# Mutating an antibody Fv against a DUF4325 domain-containing protein

The target is a DUF4325 domain-containing protein from Burkholderiales.

Target sequence: MSKMIKIATDFSEAPAGRFYDDGPFPGAKFRDEILVPAIREYESVLIDLDGTAGYGSSFLEEAFGGAVRLMKLSVAAASAAIKFKSSDESLVMEIQTYIRDAAAS

Starting Fv, numbered sequentially along each chain: VH: QVQLVQSGAEVKKPGASVKLSCKASGYNFEDYLAHWVRQAPGQSLEWLGWIDPGVGFTQYSQKFQDRVTITRDTSARTSYMELSSLRSGDTAVYFCARNGDDDDDPLIAYWGKGTLVTVSS VL: DIQMTQSPDSLAVSLGERATINCKSSQSLYDSFNQVDDLAWYQQKPGQPPKVLIYWASKRASGVPDRFSASGSGTDFTLTISSLQAADVAVYYCHQYFLNPRTFGQGTKVEIK

The predicted pose of the binder on its target:
């Protein structure tokens, strides 16, 4: 069974910031409370990125790059486990760059 | 060239376990996922799970999660699939396979020849 | 889980004639990263592993003859063999690789009429 996570409804319509002291809905919080638990529990995760006020690079990098670092995922594992639904192609490509960079470190 | 060489056929009794092997060559073993897929006689294909050989991270089909274990030996460039508590419905050809040429390509692209496991009393 | 349904279950076609196989998924296979559908077609002959013919819904794998083509998007997909040859007698499977568990259609057996 795969899990769909819509960030706008399941987390925040206005996600922002990297670490917990950057505000109420930072990337580290999404990673720790939503994303990583879902990757561990389900056979894959589908992330719906639509419906927010947008995303800062610090949020995206900590959420997705941070998950890759925490779980020590390869690019292959992350690509198989985490899929995206988005009307914005450039957003998905940015996230994949963070995933690839995090897997290399 | 990508090659996946699977272990030989097995005959098992109900309640036993089987551990199958798949030796990889022609690519960097740690950079690509190893999938395990089975096919019962006359039936379609059924995905069991995969392993990331670099770190040992696995995901399993929920149908098999309590009975299947996928492991690897990186020095031997070999993945393993163990299925426990065998029953007659587990009689199938078991394939190992690798994802596509790009390390982020999720396609199950390269297949071993398969290993027949027969479960009978 | 994503259900994959093929039609027909079997198909008899005269040599040199067109064979058409349909596949429907229970939900969209569209991959926003690659901007394509994560749908493959496999050919399997008795005693052999599956062989990839088509991936990303319509892209022919290396070495696959151009009489094999495929189309479709979202949830509806088609494999076409434009001029059936004896070597094309096989079972054909559609396969989704968008979400886990990876799932396959029930197969379509293609025979010479």
């Amino acid at each position: 069974m795969s899990k769909m996570i819509k960030i706008a409804t399941d987390f925040s319509e206005a996600p922002a910031g990297r670490f917990y002291d950057d505000g109420p809905f930072p990337g580290a919080k999404f990673r720790d409370e939503i994303l990583v638990p879902a990757i561990r529990e389900y056979e894959s995760v589908l992330i719906d990125l639509d419906g927010t006020a947008g995303y800062g690079s610090s949020f995206l990098e900590e959420a997705f790059g941070g998950a890759v670092r925490l779980m020590k995922l390869s690019v292959a594992a992350a690509s198989a486990a985490i899929k995206f639904k988005s009307s914005d192609e450039s957003l998905v490509m940015e996230i994949q760059t963070y995933i690839r960079d995090a897997a290399a470190s | 060239q990508v090659q996946l060489v699977q272990s030989g056929a097995e005959v098992k009794k109900p309640g036993a376990s089987v551990k199958l092997s798949c030796k990889a060559s022609g690519y960097n073993f740690e950079d690509y996922l190893a999938h395990w897929v089975r096919q019962a006689p006359g039936q379609s294909l059924e995905w069991l799970g995969w392993i990331d050989p670099g770190v040992g991270f696995t995901q399993y089909s929920q149908k098999f999660q309590d009975r299947v274990t996928i492991t690897r030996d990186t020095s031997a460039r070999t993945s393993y699939m163990e299925l426990s508590s065998l029953r007659s419905g587990d009689t199938a050809v078991y394939f190992c396979a690798r994802n596509g040429d790009d390390d982020d390509d999720p396609l199950i692209a390269y297949w071993g020849k398969g290993t027949l496991v027969t479960v009978s009393s | 889980d994503i259900q994959m349904t093929q039609s027909p279950d079997s198909l008899a076609v005269s040599l040199g004639e067109r064979a058409t196989i349909n596949c429907k998924s229970s939900q969209s296979l569209y991959d926003s990263f690659n901007q394509v559908d994560d749908l493959a077609w496999y050919q399997q002959k008795p005693g052999q592993p599956p062989k990839v013919l088509i991936y990303w819904a319509s892209k022919r794998a290396s070495g696959v003859p151009d009489r094999f083509s495929a189309s479709g998007s979202g949830t509806d997909f088609t494999l076409t063999i434009s001029s059936l040859q004896a070597a094309d007698v096989a079972v054909y499977y559609c396969h989704q690789y968008f979400l886990n568990p990876r799932t396959f259609g029930q197969g379509t057996k293609v025979e010479i009429k």

All structures and outcomes here are computed predictions, untested by experiment.

## Trial 1: light-chain S32A and F33T

For the light-chain S32A and F33T variant, we'd expect stronger binding than for the starting design, our first baseline. In CDR-L1, S32 hydrogen-bonds to the backbone of target F84 and S86, whereas A32 simply rests against F84. Next door, F33 covers target V92, M93 and Q96, while the smaller T33 contacts Q96 and hydrogen-bonds to it.

A small polar side chain may suit this glutamine better than an aromatic ring does, but neither mutation is tested alone. Both enter the baseline.

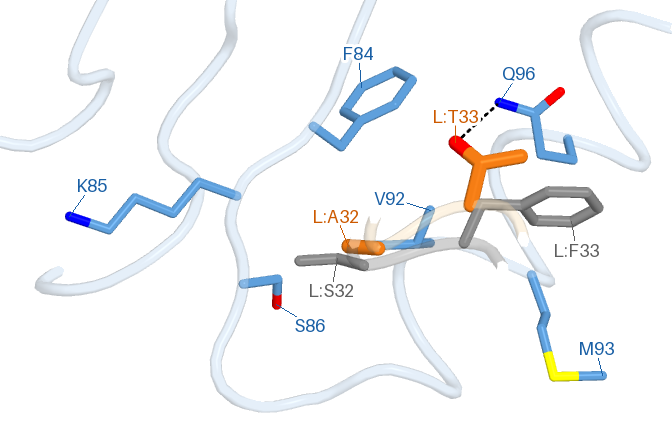
Light-chain S32A and F33T, with old side chains in gray, new ones in orange, and target F84, K85, S86, V92, M93 and Q96 in blue. These views use one predicted model apiece and draw its polar contacts as dashes; a bond that most other predictions lack is treated as absent in the text.

## Trial 2: heavy-chain V55T

Predicted affinity after heavy-chain V55T stands about level with the baseline's. V55, in CDR-H2, lies against target K72, which the similarly sized but more polar threonine only grazes. Light-chain A32 also loses its contact with target F84. Neither contact seems to contribute much, and V55 stays.

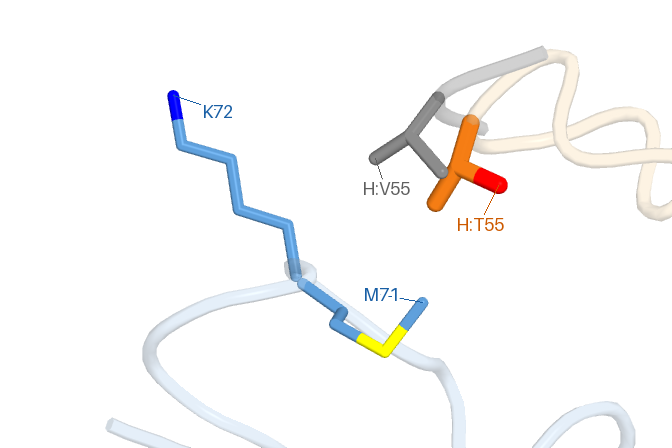
Heavy-chain V55T beside target M71 and K72.

## Trial 3: heavy-chain D52Q, D103P and I108L

Together, heavy-chain D52Q, D103P and I108L make for a better predicted binder than the baseline. In CDR-H2, D52 hydrogen-bonds to the side chain and backbone of target S74 and contacts A77. The longer, neutral Q52 bonds to the backbone of both K72 and S74 and lies along L73, S74 and A77. Its amide can donate as well as accept hydrogen bonds, which plausibly suits this loop.

In CDR-H3, D103 has a salt bridge to target R100, a backbone hydrogen bond with A76 and a contact with V75. P103 gives these up and merely brushes A76, while heavy-chain D104 picks up V75. Position 108 has no lasting target contact with either side chain. The credit cannot be divided, and all three mutations carry forward.

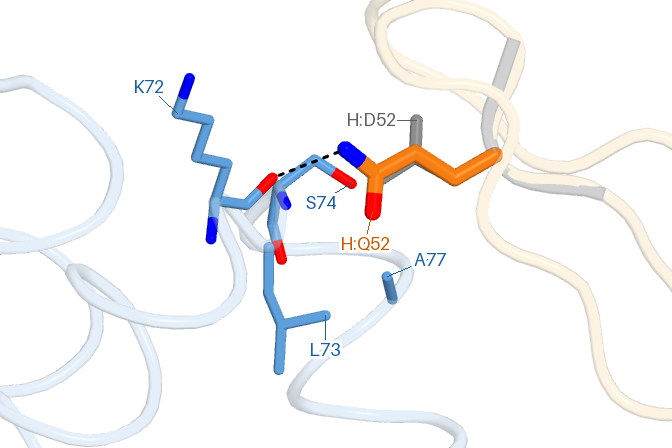
Heavy-chain D52Q with target K72, L73, S74 and A77.

## Trial 4: heavy-chain D31H

Here's what heavy-chain D31H does to the baseline: it leaves predicted affinity about the same. Aspartate and histidine both make only glancing contact with target A76, so this CDR-H1 position is probably too peripheral for the change to matter. D31 stays.

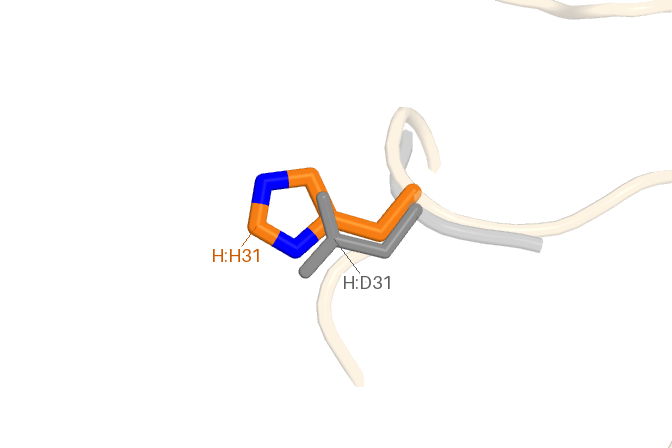
Heavy-chain D31H, with no target residue near enough to draw.

## Trial 5: heavy-chain P106L

With heavy-chain P106L, we'd expect binding on par with the baseline's. This CDR-H3 proline just reaches target K83, whereas leucine settles against S79 and A80 on a target helix. The added contact brings no evident benefit, and the mutation is set aside.

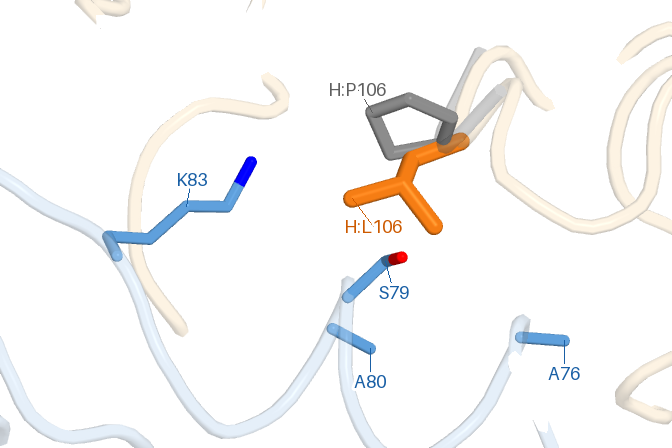
Heavy-chain P106L with target A76, S79, A80 and K83.

## Trial 6: light-chain Q35R

Computed affinity after light-chain Q35R is roughly level with the baseline's. Q35, in CDR-L1, touches target E89 and hydrogen-bonds to it. Arginine keeps the contact without the bond, and its positive charge near the glutamate may offset that loss. Q35 is retained.

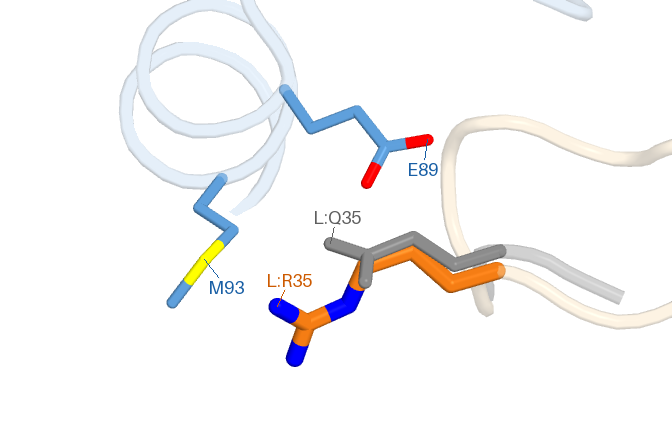
Light-chain Q35R with target E89 and M93.

## Trial 7: heavy-chain N99I

Against this target, heavy-chain N99I makes for a far worse predicted binder than the baseline. N99, in CDR-H3, hardly reaches target A76, and the variant cannot be placed reliably on the target, so contacts do not explain the drop. A branched, nonpolar side chain might disturb the loop's shape. N99 stays.

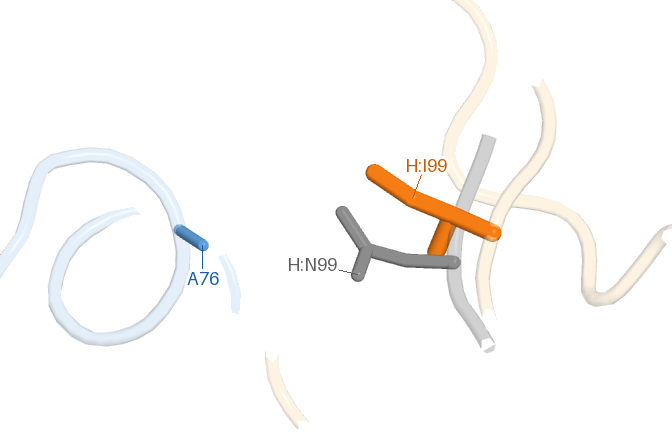
Heavy-chain N99I laid onto the earlier design's pose, near target A76.

## Trial 8: heavy-chain G54S and P106L, light-chain Q35R

Combining heavy-chain G54S and P106L with light-chain Q35R keeps modelled affinity near the baseline's. Heavy-chain position 54, in CDR-H2, makes no consistent target contact before or after, and L106 again meets target S79 and A80. This time light-chain R35 forms a salt bridge with target E89. Surface charge pairs often gain little once the cost of shedding water is paid, which may apply here. None of the three is kept.

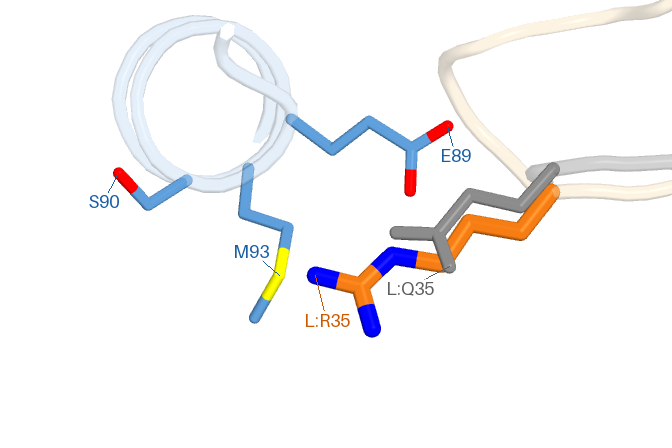
Light-chain Q35R with target E89, S90 and M93.

## Trial 9: heavy-chain P103S, light-chain L99M

For the variant with heavy-chain P103S and light-chain L99M, we'd expect binding far weaker than the baseline's. Heavy-chain S103 recovers the contact with target V75 and the backbone hydrogen bond with A76. In CDR-L3, L99 sits against target S2 and K83, while M99 keeps S2 but trades K83 for L46. Light-chain T33 also loses its hydrogen bond to target Q96.

Losing proline's rigidity or leucine's fit could be responsible, and the trial does not separate them. Both mutations are dropped.

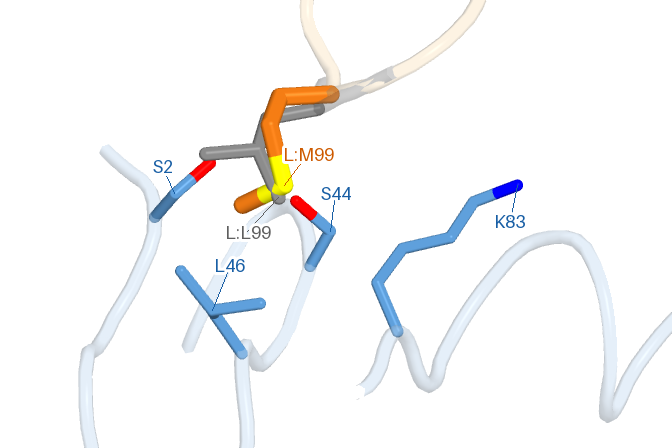
Light-chain L99M with target S2, S44, L46 and K83.

## Trial 10: heavy-chain Y32F, L33F and D104E

Predicted affinity after heavy-chain Y32F, L33F and D104E stands below the baseline's. In CDR-H1, F32 loses tyrosine's faint contact with target A76, and F33 meets A76 and A77 as leucine does. E104 preserves the salt bridge to target R100 and the V75 contact, and adds A76.

CDR-H2 contacts also shift. Heavy-chain W50 loses target A77 as F57 gains it. Heavy-chain Q52 gains a bond to the target S74 side chain but loses L73 and its bond to the K72 backbone. The bulkier F33 may be displacing its neighbours, although its effect is not isolated. The baseline stands.

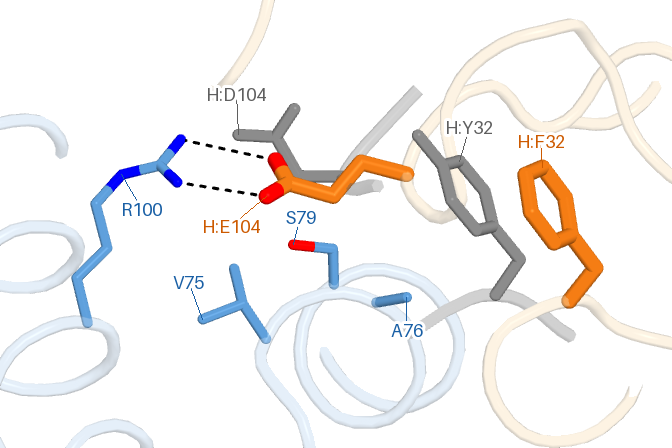
Heavy-chain D104E and Y32F with target V75, A76, S79 and R100.

## Trial 11: heavy-chain L33Y and D104P, light-chain Q35S

Heavy-chain L33Y and D104P with light-chain Q35S make for a much poorer predicted binder than the baseline. The original residues engage target A76 and A77, V75 and R100, and E89, respectively. The variant has no trustworthy pose from which to read new contacts. An aromatic ring at heavy-chain 33 again accompanies a loss, which suggests crowding, but either other mutation could contribute. All three are discarded.

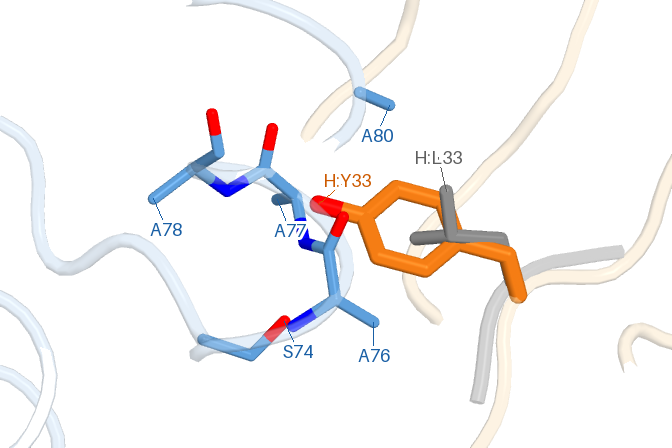
Heavy-chain L33Y laid onto the earlier design's pose, with target S74, A76, A77, A78 and A80.

## Trial 12: heavy-chain Q52T

Here's what heavy-chain Q52T does to the baseline: it lowers predicted affinity. Threonine retains only target A77, losing the backbone hydrogen bonds to K72 and S74 and the packing along L73 and S74. It is probably too short to reach the loop. This single mutation supports a role for those contacts, and Q52 stays.

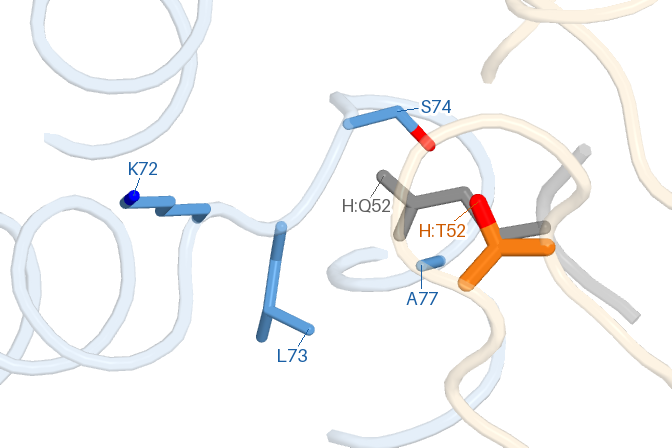
Heavy-chain Q52T with target K72, L73, S74 and A77.

## Trial 13: heavy-chain D104T

For heavy-chain D104T, we'd expect binding comparable to the baseline's. Threonine keeps the contact with target V75 but, being neutral, loses the salt bridge to R100. That charge pair therefore appears dispensable. The baseline keeps D104.

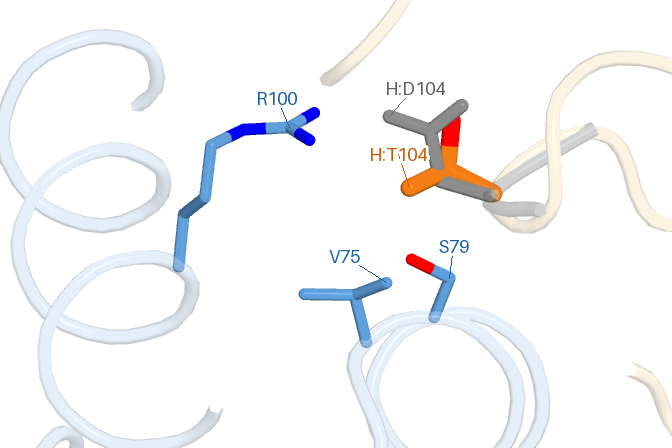
Heavy-chain D104T with target V75, S79 and R100.

## Trial 14: light-chain R102M

Modelled affinity after light-chain R102M stands above the baseline's. Neither side chain at this CDR-L3 position holds a stable contact with the target, so contacts offer no explanation. Removing a positive charge or improving packing within the Fv might help indirectly. M102 joins the baseline.

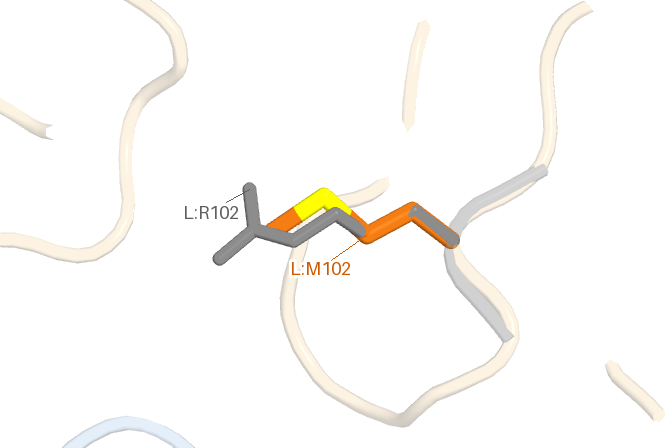
Light-chain R102M, with no target residue close enough to show.

## Trial 15: light-chain L99K and P101A

Light-chain L99K and P101A make for a far worse predicted binder than the baseline. In CDR-L3, L99 contacts target S2 and K83, and P101 rests on target E43. No dependable binding arrangement emerges for the variant. The new lysine may repel target K83, and alanine may loosen the loop, but the two effects cannot be told apart. Neither mutation is adopted.

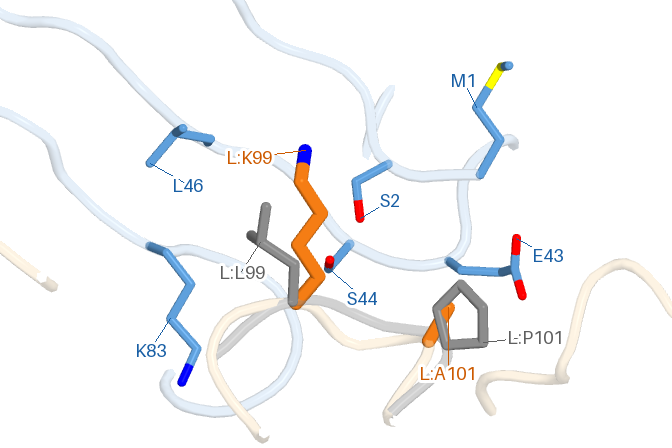
Light-chain L99K and P101A laid onto the earlier design's pose, with target M1, S2, E43, S44, L46 and K83.

## The final design

The best design is the baseline from trial 14, predicted to bind far better than the start. It carries heavy-chain D52Q, D103P and I108L, and light-chain S32A, F33T and R102M. Its interface is modelled with confidence.

Final sequence: VH: QVQLVQSGAEVKKPGASVKLSCKASGYNFEDYLAHWVRQAPGQSLEWLGWIQPGVGFTQYSQKFQDRVTITRDTSARTSYMELSSLRSGDTAVYFCARNGDDPDDPLLAYWGKGTLVTVSS VL: DIQMTQSPDSLAVSLGERATINCKSSQSLYDATNQVDDLAWYQQKPGQPPKVLIYWASKRASGVPDRFSASGSGTDFTLTISSLQAADVAVYYCHQYFLNPMTFGQGTKVEIK

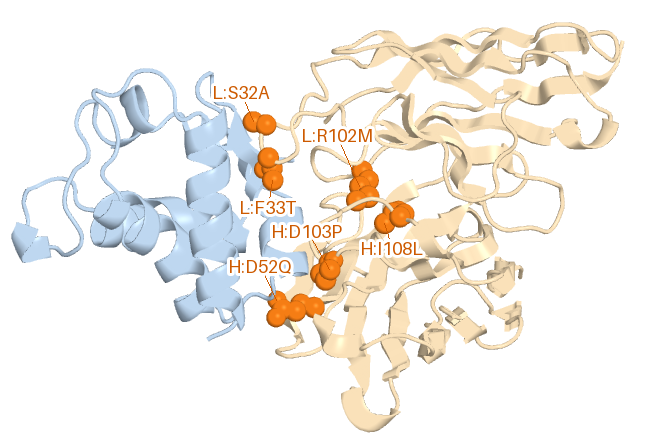
The whole final complex, with the target in pale blue, the binder in pale orange and side chains that differ from the start as orange spheres.

## What this target wants from a binder

On the heavy chain, the predictions favor glutamine at 52, able to hydrogen-bond to the backbone of target K72 and S74, and leucine at 33 against target A76 and A77. Aromatic W50 and F57 cover nonpolar target residues, while polar Q59 and Q62 bond around target Y42 and E43, though these four are never varied.

On the light chain, they favor leucine at 99 beside target K83, proline at 101, methionine over arginine at 102, and the small A32 and T33 pair facing target F84 and Q96. Light-chain Y30 and Q35 hydrogen-bond to target E89, D38 pairs with target K83, and N100 bonds to target S2, E43 and S44. Of these four, only Q35 is tested.

The predictions argue against threonine at heavy-chain 52 and isoleucine at heavy-chain 99. Combined mutations also suggest avoiding aromatics at heavy-chain 33 and being cautious about replacing heavy-chain P103 or light-chain L99 and P101. Salt bridges to target E89 or R100 show no clear predicted benefit, so preserving backbone hydrogen bonds and the existing fit looks more useful than adding charge pairs.